This site on a bacterial HigB family toxin, from a type II toxin-antitoxin system, posed a problem of mixed chemistry. Its strands set positively charged side chains beside aromatic rings, with more nonpolar surface on a loop and a helix nearby. Covering such a surface costs the charges some of their water, and a binder has to make up that loss.

Target sequence: MHIISYKKIQEFCKKHAGASHSLQHWYRIVKHESFTTFADVKHLFPSADQVGNFVVFNIGGNKYRLIAFIRYPLKRLFIRHILTHDEYNREKWKEDLWFRSSNN

Starting nanobody (VHH) sequence: QVQLQESGGGLVQAGGSLRLSCAASGSIISNYEMGWYRQAPGKQRELVAVIDGDDIKYADSVKGRFTISRDNAKNTVYLQMDSLRPEDTAVYYCNAFDYEVPPHDYWGQGTQVTVSS

In silico complex, binder last:
């Protein structure tokens, strides 16, 4: 997948040094994968969920959540949010316009 | 915003060729990921080809037989379909995908392609 962008991982790891290994591991796996559907994502990451327009990954067990928008045709993955477990449960990330976008 | 109108479908014999056109209005196609999808009866809609800037991808089933292209001056996307097979029989849909607004798909009404053996 083309991951957009690694900078969000770097910025999160500055605030949460304990996330670095798990996020680097996720990045290396996903960078070398070619997901065509959510079923391919779920096969490799069984704990991943589709939540509206977003795919939610568990990072470092249950410590962190990576929230992505995946555009499958051109193999593009957009990192929208990287959150702690508590931040994820507050659901402020649902205010992201990319979550609320309507289907035609 | 963008409206899409497909044309160029029809009945063709196996081994024949068709060219589909997708005329866009209301916005310019260079702002979108443009694509062709198809749906056969009782099947899910599937990707055929996609273009965004210099990035092009094809489904494995059509690679080497189909060519996606665009003409920005005519605001039109094309699908050249060569060496057609009965398995290519479907309704073909044009799609425009917008990354720069909340992500949206825009769809055409579709054009029927029927390949007889």
């Amino acid at each position: 997948m083309h991951i957009i962008s690694y900078k969000k991982i770097q910025e999160f790891c500055k605030k949460h040094a304990g996330a670095s290994h798990s996020l680097q591991h996720w990045y290396r796996i996903v960078k070398h994968e070619s997901f065509t559907t959510f079923a391919d994502v779920k096969h490799l990451f069984p704990s991943a969920d589709q939540v509206g327009n977003f795919v939610v990954f568990n990072i470092g067990g249950n410590k962190y959540r990576l929230i992505a928008f995946i555009r499958y045709p051109l193999k593009r993955l957009f990192i929208r949010h990287i959150l702690t477990h508590d931040e994820y449960n507050r659901e402020k990330w649902k205010e992201d316009l990319w979550f609320r976008s309507s289907n035609n | 915003q963008v409206q899409l109108q497909e044309s160029g479908g029809g009945l063709v014999q196996a081994g024949g060729s068709l060219r589909l056109s997708c005329a866009a209005s209301g916005s310019i196609i260079s702002n979108y990921e443009m694509g062709w999808y198809r749906q056969a009866p009782g099947k899910q809609r599937e990707l055929v080809a996609v273009i965004d800037g210099d990035d092009i991808k094809y489904a494995d089933s059509v690679k080497g037989r189909f060519t996606i292209s665009r003409d920005n001056a005519k605001n039109t996307v094309y699908l050249q379909m060569d060496s057609l097979r009965p398995e290519d029989t479907a309704v073909y849909y044009c799609n425009a995908f917008d990354y720069e607004v909340p992500p949206h798909d825009y769809w055409g009404q579709g054009t029927q392609v029927t390949v007889s053996s």

Each variant was compared with the best design so far, called the template. Residues are numbered sequentially along each chain, not by an antibody scheme. All structures and effects came from computation, and none was measured in an experiment.

## Variant 1: D52E + D105W

Binder Asp52 in CDR2 formed a salt bridge with target Arg76, and Asp105 in CDR3 formed one with target Arg71. With D52E + D105W, predicted binding was weaker. No reliable pose emerged, so the cause was uncertain, though trading a charge partner for a bulky ring may have contributed.

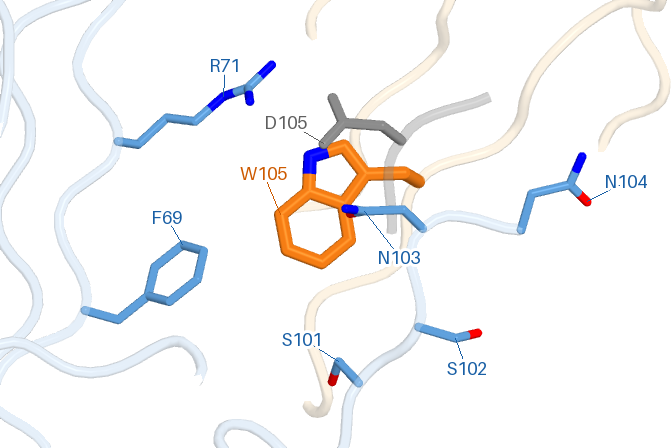
D105W is shown with the old side chain in gray, the new one in orange, and target residues including Phe69, Arg71 and Asn103 in blue. Only one of the repeated predictions is pictured each time, with dashes for its possible hydrogen bonds; the description keeps to bonds found in a majority of the models.

## Variant 2: E33S + D105N

E33S + D105N neutralized both binder acids paired with target Arg71; Glu33, in CDR1, also lay against target Leu74. The edits were predicted to diminish binding greatly. The nanobody could not be placed with confidence, perhaps because neutral groups compensated poorly for the arginine's charge.

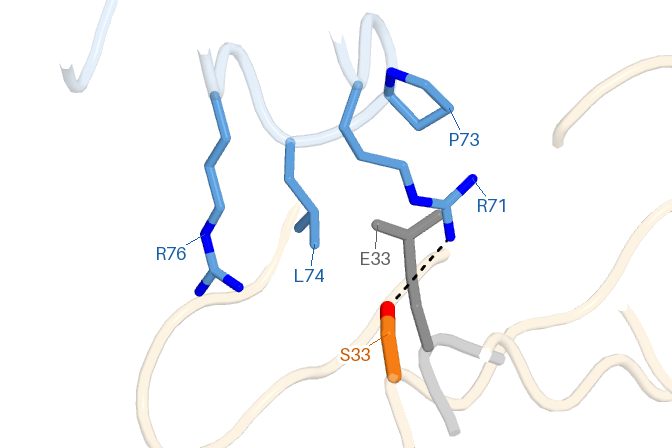
E33S is shown with target Arg71, Pro73, Leu74 and Arg76.

## Variant 3: H104S + D105E

H104S + D105E replaced binder His104, which grazed target Ser102, and Asp105, a partner of target Arg71. Predicted binding was stronger, and this became the template. Ser104 made no lasting contact, while Glu105 kept the salt bridge, rested on target Asn103 and formed a backbone-to-backbone hydrogen bond with target Asn104. Together the edits probably seated CDR3 better along the target's tail.

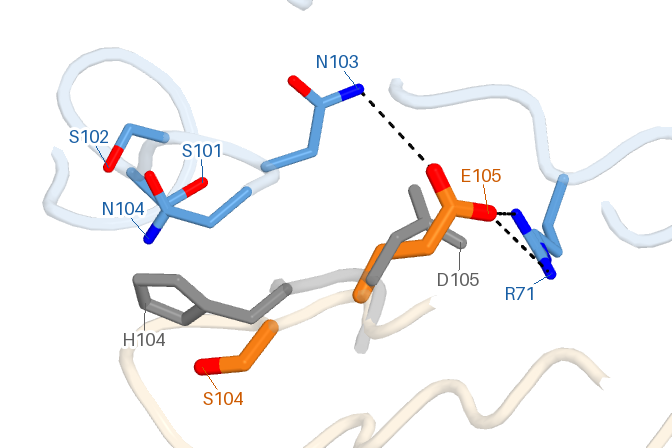
H104S + D105E is shown with target Arg71 and Ser101 through Asn104.

## Variant 4: E33Q + Y99L

Binder Glu33 paired with target Arg71, while Tyr99 in CDR3 lay against target Arg71 and Phe78 and hydrogen-bonded to Arg76. E33Q + Y99L came out far behind in the prediction. It gave no trustworthy pose, and the lost charge could not be separated from the lost ring as a cause.

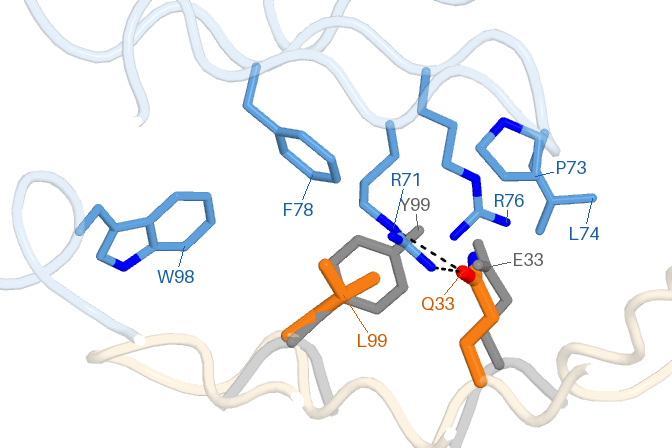
E33Q + Y99L is shown with target Arg71, Leu74, Arg76, Phe78 and Trp98.

## Variant 5: V50D

V50D put an acid where binder Val50, in CDR2, nestled against target Pro73 and Leu74. It was expected to reduce affinity sharply. The pose was unresolved, but a carboxylate facing these nonpolar residues would probably shed water and gain no partner.

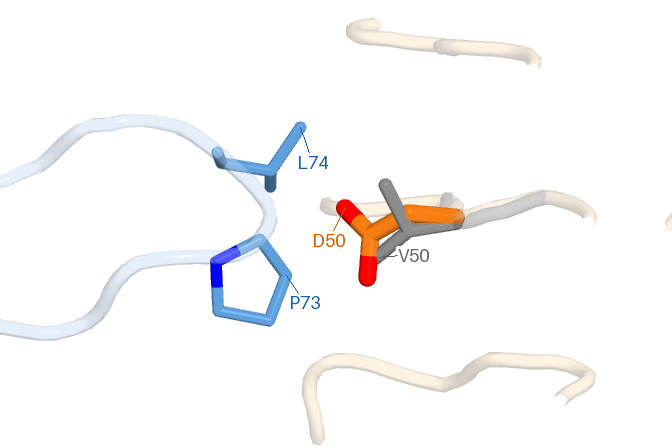
V50D is laid onto the template's pose beside target Pro73 and Leu74.

## Variant 6: D52S + D55N

D52S + D55N removed both CDR2 acids paired with target Arg76; Asp55 also leaned on target Leu74. Predicted binding was much weaker. Ser52 hydrogen-bonded to the arginine, and Asn55 only brushed the target. Binder Glu33 gained a salt bridge to Arg76, apparently too little to replace those lost.

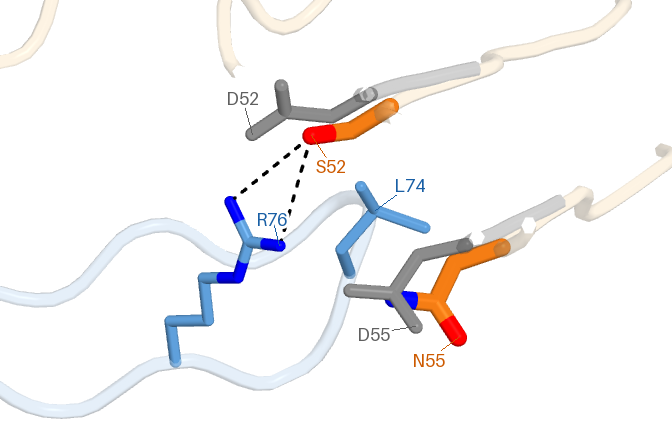
D52S + D55N is shown with target Leu74 and Arg76.

## Variant 7: E33Q + E105R

Binder Glu33 and Glu105 both paired with target Arg71, and Glu105 also met the target's tail. E33Q + E105R was predicted to diminish binding severely. No dependable pose was found. Removing both acids while adding a positive charge probably turned attraction into repulsion.

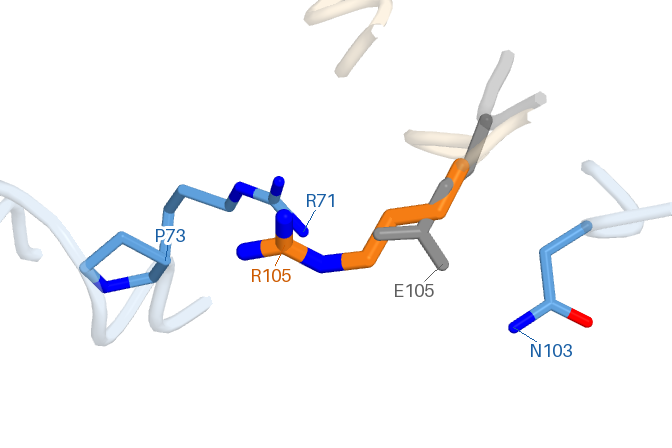
E105R is laid onto the template's pose near target Arg71, Pro73 and Asn103.

## Variant 8: K57Y

K57Y replaced binder Lys57 in CDR2, which rested on target Leu74. The variant came out behind in the prediction. Tyrosine only skimmed target Pro73, Leu74 and Lys75, and binder Asn95 lost a hydrogen bond to target Arg71. A rigid ring may have followed this surface less well than a flexible chain.

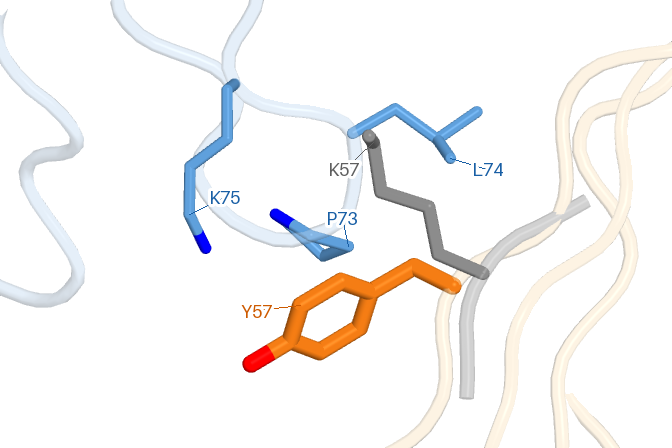
K57Y is shown with target Pro73, Leu74 and Lys75.

## Variant 9: D55E + Y99V

D55E + Y99V lengthened binder Asp55, which touched target Leu74 and Arg76, and shrank Tyr99, which engaged target Arg71, Arg76 and Phe78. The pair was expected to reduce affinity. Glu55 preserved the old contacts, whereas Val99 scarcely reached target Phe78 and Trp98, making the missing ring the likelier cause.

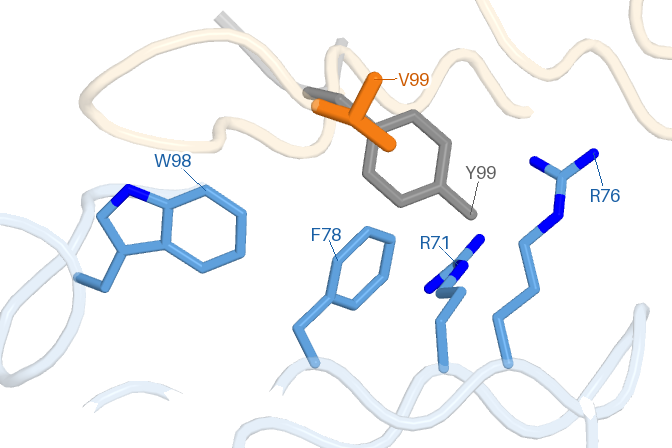
Y99V is shown with target Arg71, Arg76, Phe78 and Trp98.

## Variant 10: D55I

D55I made binder Asp55 nonpolar where it lay on target Leu74 and paired with Arg76. Predicted binding was essentially unchanged, and the template was retained. Ile55 still covered the leucine, binder Asp52 lost its packing against Arg76, and binder Glu33 gained a salt bridge to it. The charge at 55 seemed dispensable with these other two acids present.

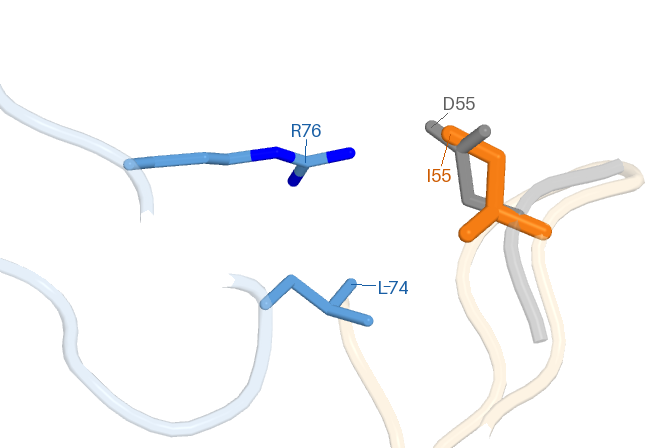
D55I is shown with target Leu74 and Arg76.

## Variant 11: K57R + E100R

Binder Lys57 touched target Leu74, while Glu100 in CDR3 had no stable contact. K57R + E100R was predicted to boost binding and became the template. Arg57 hydrogen-bonded to the backbone of target Pro73 and lay against Lys75 despite their like charges. Binder Arg100 found no steady partner. The new hydrogen bond was a plausible cause, but neither edit was tested alone.

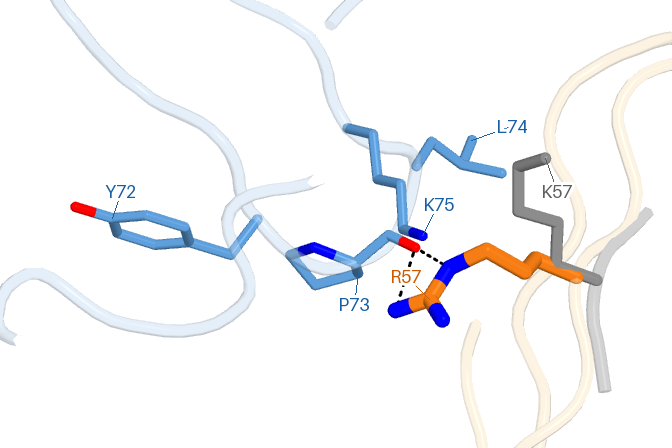
K57R is shown with target Tyr72, Pro73, Leu74 and Lys75.

## Variant 12: V101P

V101P altered binder Val101 in CDR3, which sat against the target's helical Leu97 and Trp98. It was expected to enhance affinity and was carried forward. Pro101 kept both contacts, while binder Pro103 gained packing on target Phe69 and a main-chain hydrogen bond with target Ser102. Proline restricts the backbone and may have favored a loop shape that fitted better.

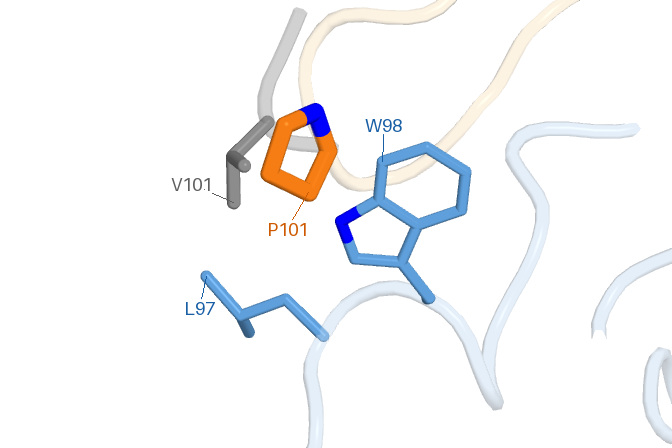
V101P is shown with target Leu97 and Trp98.

## Variant 13: D55S + Y99P

D55S + Y99P changed two binder partners of target Arg76, with Tyr99 also covering target Arg71 and Phe78. Predicted binding was far weaker. Ser55 stayed on target Leu74 and hydrogen-bonded to Arg76, but Pro99 merely grazed target Trp98, and binder Glu33 lost its packing on Arg71. Losing the tyrosine probably mattered more, since Asp55 had been replaceable.

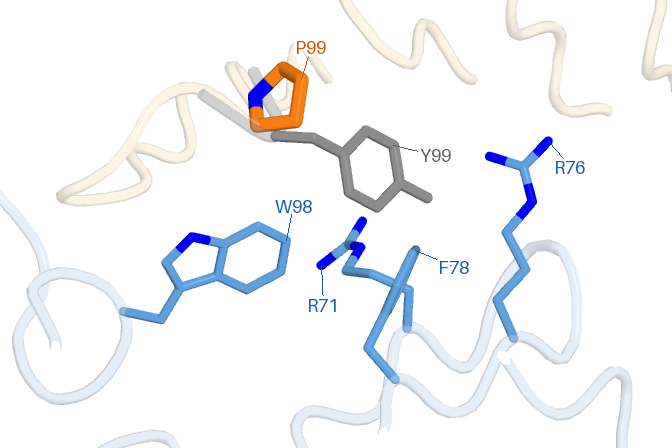
Y99P is shown with target Arg71, Arg76, Phe78 and Trp98.

## Variant 14: P101R + P102Y

Binder Pro101 rested on target Leu97 and Trp98, while Pro102 lightly touched target Leu97 and the tail. In the prediction, P101R + P102Y came out behind. Arg101 made a backbone hydrogen bond with Trp98, and Tyr102 took over the helix packing. However, binder Tyr99 lost its packing on target Arg71, and binder Pro103 its bond to target Ser102, suggesting that the loop had shifted.

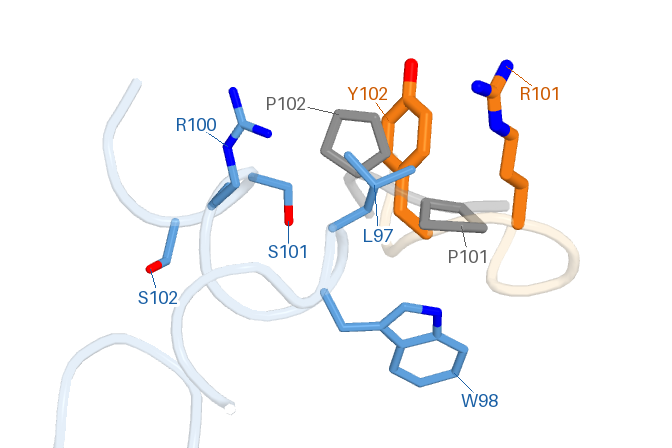
P101R + P102Y is shown with target Leu97, Trp98 and Arg100 through Ser102.

## Variant 15: I56V + S104T

I56V + S104T made conservative changes where binder Ile56 brushed target Leu74 and binder Ser104 now brushed target Ser102. The variant came out level in the prediction and was not adopted. Both contacts stayed marginal, probably explaining the tolerance, although binder Pro103 gained packing on target Ser101.

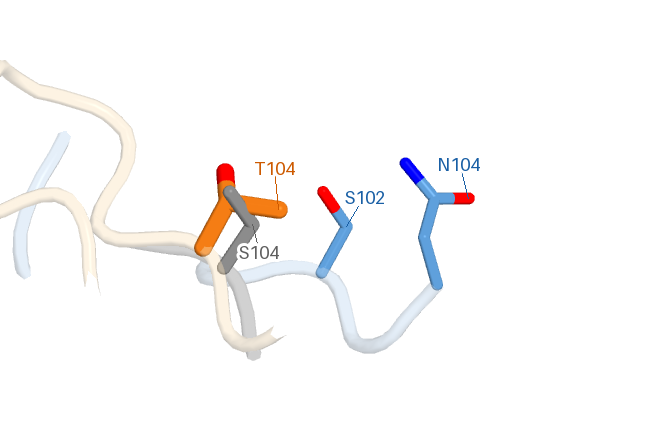
S104T is shown with target Ser102 and Asn104.

## Variant 16: D52T + F97Y

Binder Asp52 paired with target Arg76, and Phe97 in CDR3 lay on target Phe69 and Arg71. D52T + F97Y was expected to reduce affinity greatly. Tyr97 kept the ring's contacts, but Thr52 met target Leu74 instead of the arginine. Binder Glu33, Asp55 and Tyr99 also lost interactions. The missing salt bridge was a likely cause, though the added hydroxyl at 97 could not be ruled out.

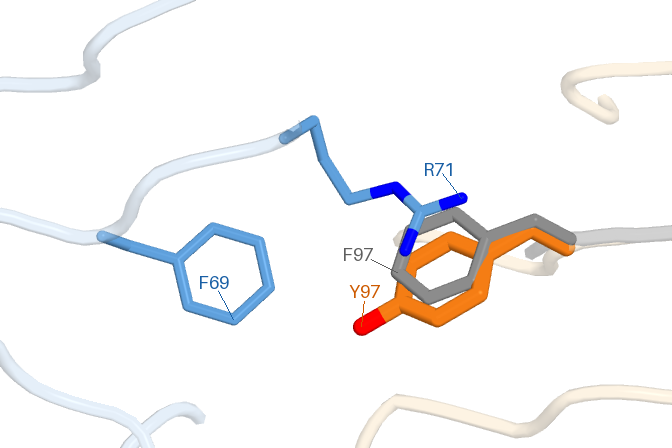
F97Y is shown with target Phe69 and Arg71.

## Variant 17: D52V + D55Q

D52V + D55Q neutralized the two CDR2 acids paired with target Arg76. The variant fell far behind in the prediction. Val52 lay on target Leu74, and Gln55 offered Arg76 only a hydrogen bond. Binder Tyr99 lost its bond to that arginine, and binder Pro103 its contacts with target Phe69 and Ser102. Neutral groups again seemed poor substitutes for the acid pair.

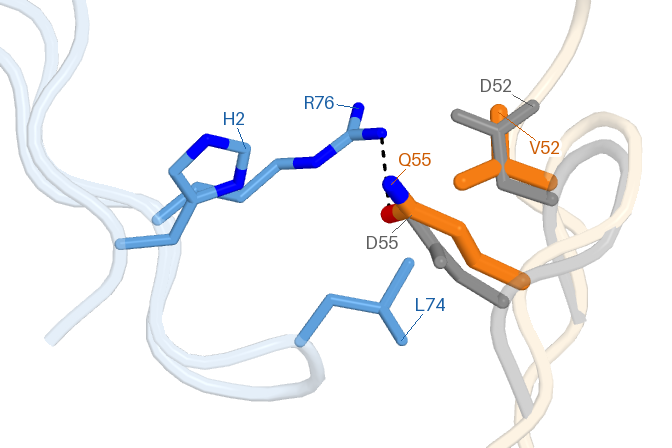
D52V + D55Q is shown with target His2, Leu74 and Arg76.

## Variant 18: E33K

E33K reversed the charge of binder Glu33, which paired with target Arg71 and touched Leu74. This single edit was predicted to diminish binding drastically. The complex could not be modelled reliably, but repulsion between lysine and the nearby target arginines was a reasonable explanation.

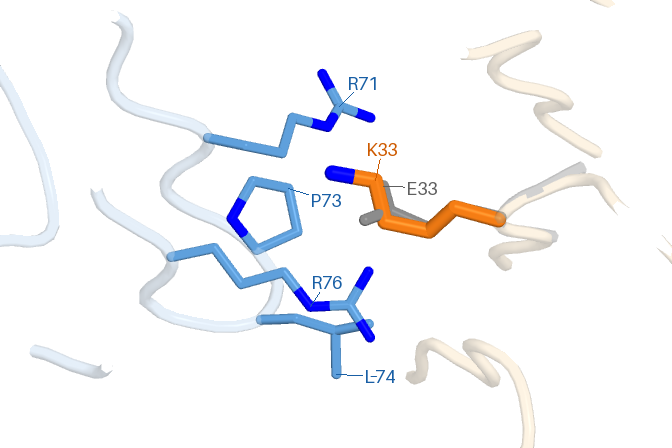
E33K is laid onto the template's pose among target Arg71, Pro73, Leu74 and Arg76.

## Variant 19: Y99P

Y99P alone removed the binder ring that lay on target Arg71 and Phe78 and hydrogen-bonded to Arg76. Predicted binding was much weaker. Pro99 hardly reached target Trp98, and binder Pro103 came away from target Phe69. The edit was thus costly even without D55S, probably through lost ring contacts and perhaps an altered backbone.

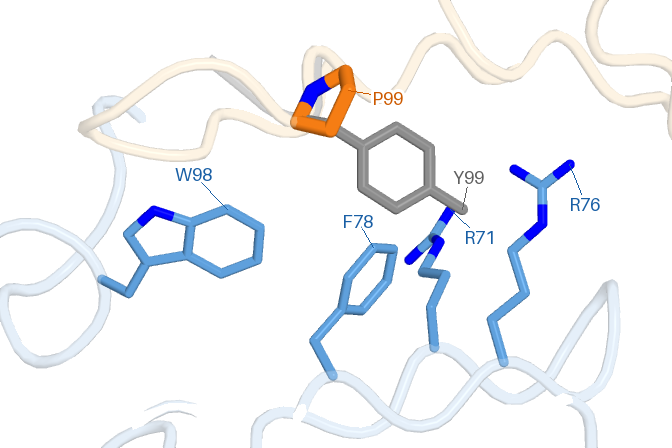
Y99P is shown among target Arg71, Arg76, Phe78 and Trp98.

## The best design

Variant 12, carrying K57R + E100R + V101P + H104S + D105E, was the best overall. It came out far ahead of the starting nanobody in the prediction, with a confidently modelled interface.

Final sequence: QVQLQESGGGLVQAGGSLRLSCAASGSIISNYEMGWYRQAPGKQRELVAVIDGDDIRYADSVKGRFTISRDNAKNTVYLQMDSLRPEDTAVYYCNAFDYRPPPSEYWGQGTQVTVSS

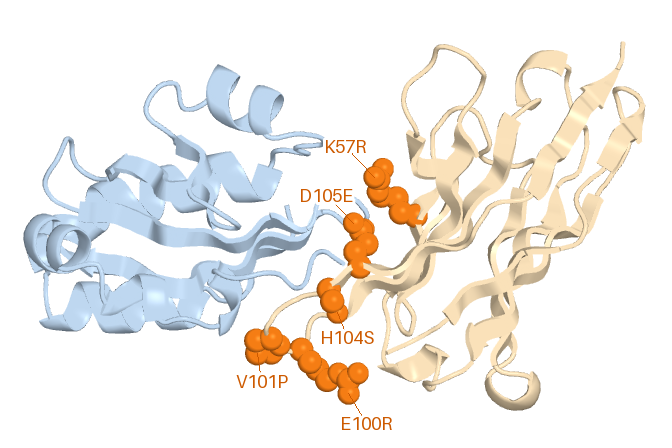
The whole final complex is shown with the target in pale blue, the binder in pale orange and the side chains that differ from the start as orange spheres.

## What this target wants from a binder

The predictions favored acids facing the target's arginines: binder Glu33 and Glu105 for Arg71, and binder Asp52 for Arg76. Asp55 joined in, but isoleucine served about as well there. Aromatic binder residues covered the same strands, Phe97 against target Phe69 and Arg71, and Tyr99 against target Arg71 and Phe78 with a hydrogen bond to Arg76.

Around this center, the favored design placed nonpolar binder Leu47 and Val50 at the target's Pro73–Leu74 loop, with binder Arg57 reaching its backbone. In CDR3, proline was preferred to valine at 101, against target Leu97 and Trp98, while binder Pro103 met target Phe69 and Trp98. Binder positions 56 and 104 tolerated conservative edits.

The predictions argued against a positive charge at binder position 33, an acid at 50, tyrosine at 57 and proline at 99. Every variant that replaced Glu33, Asp52 or Tyr99, or removed the acid at 105, also came out behind, although most of that evidence came from paired edits.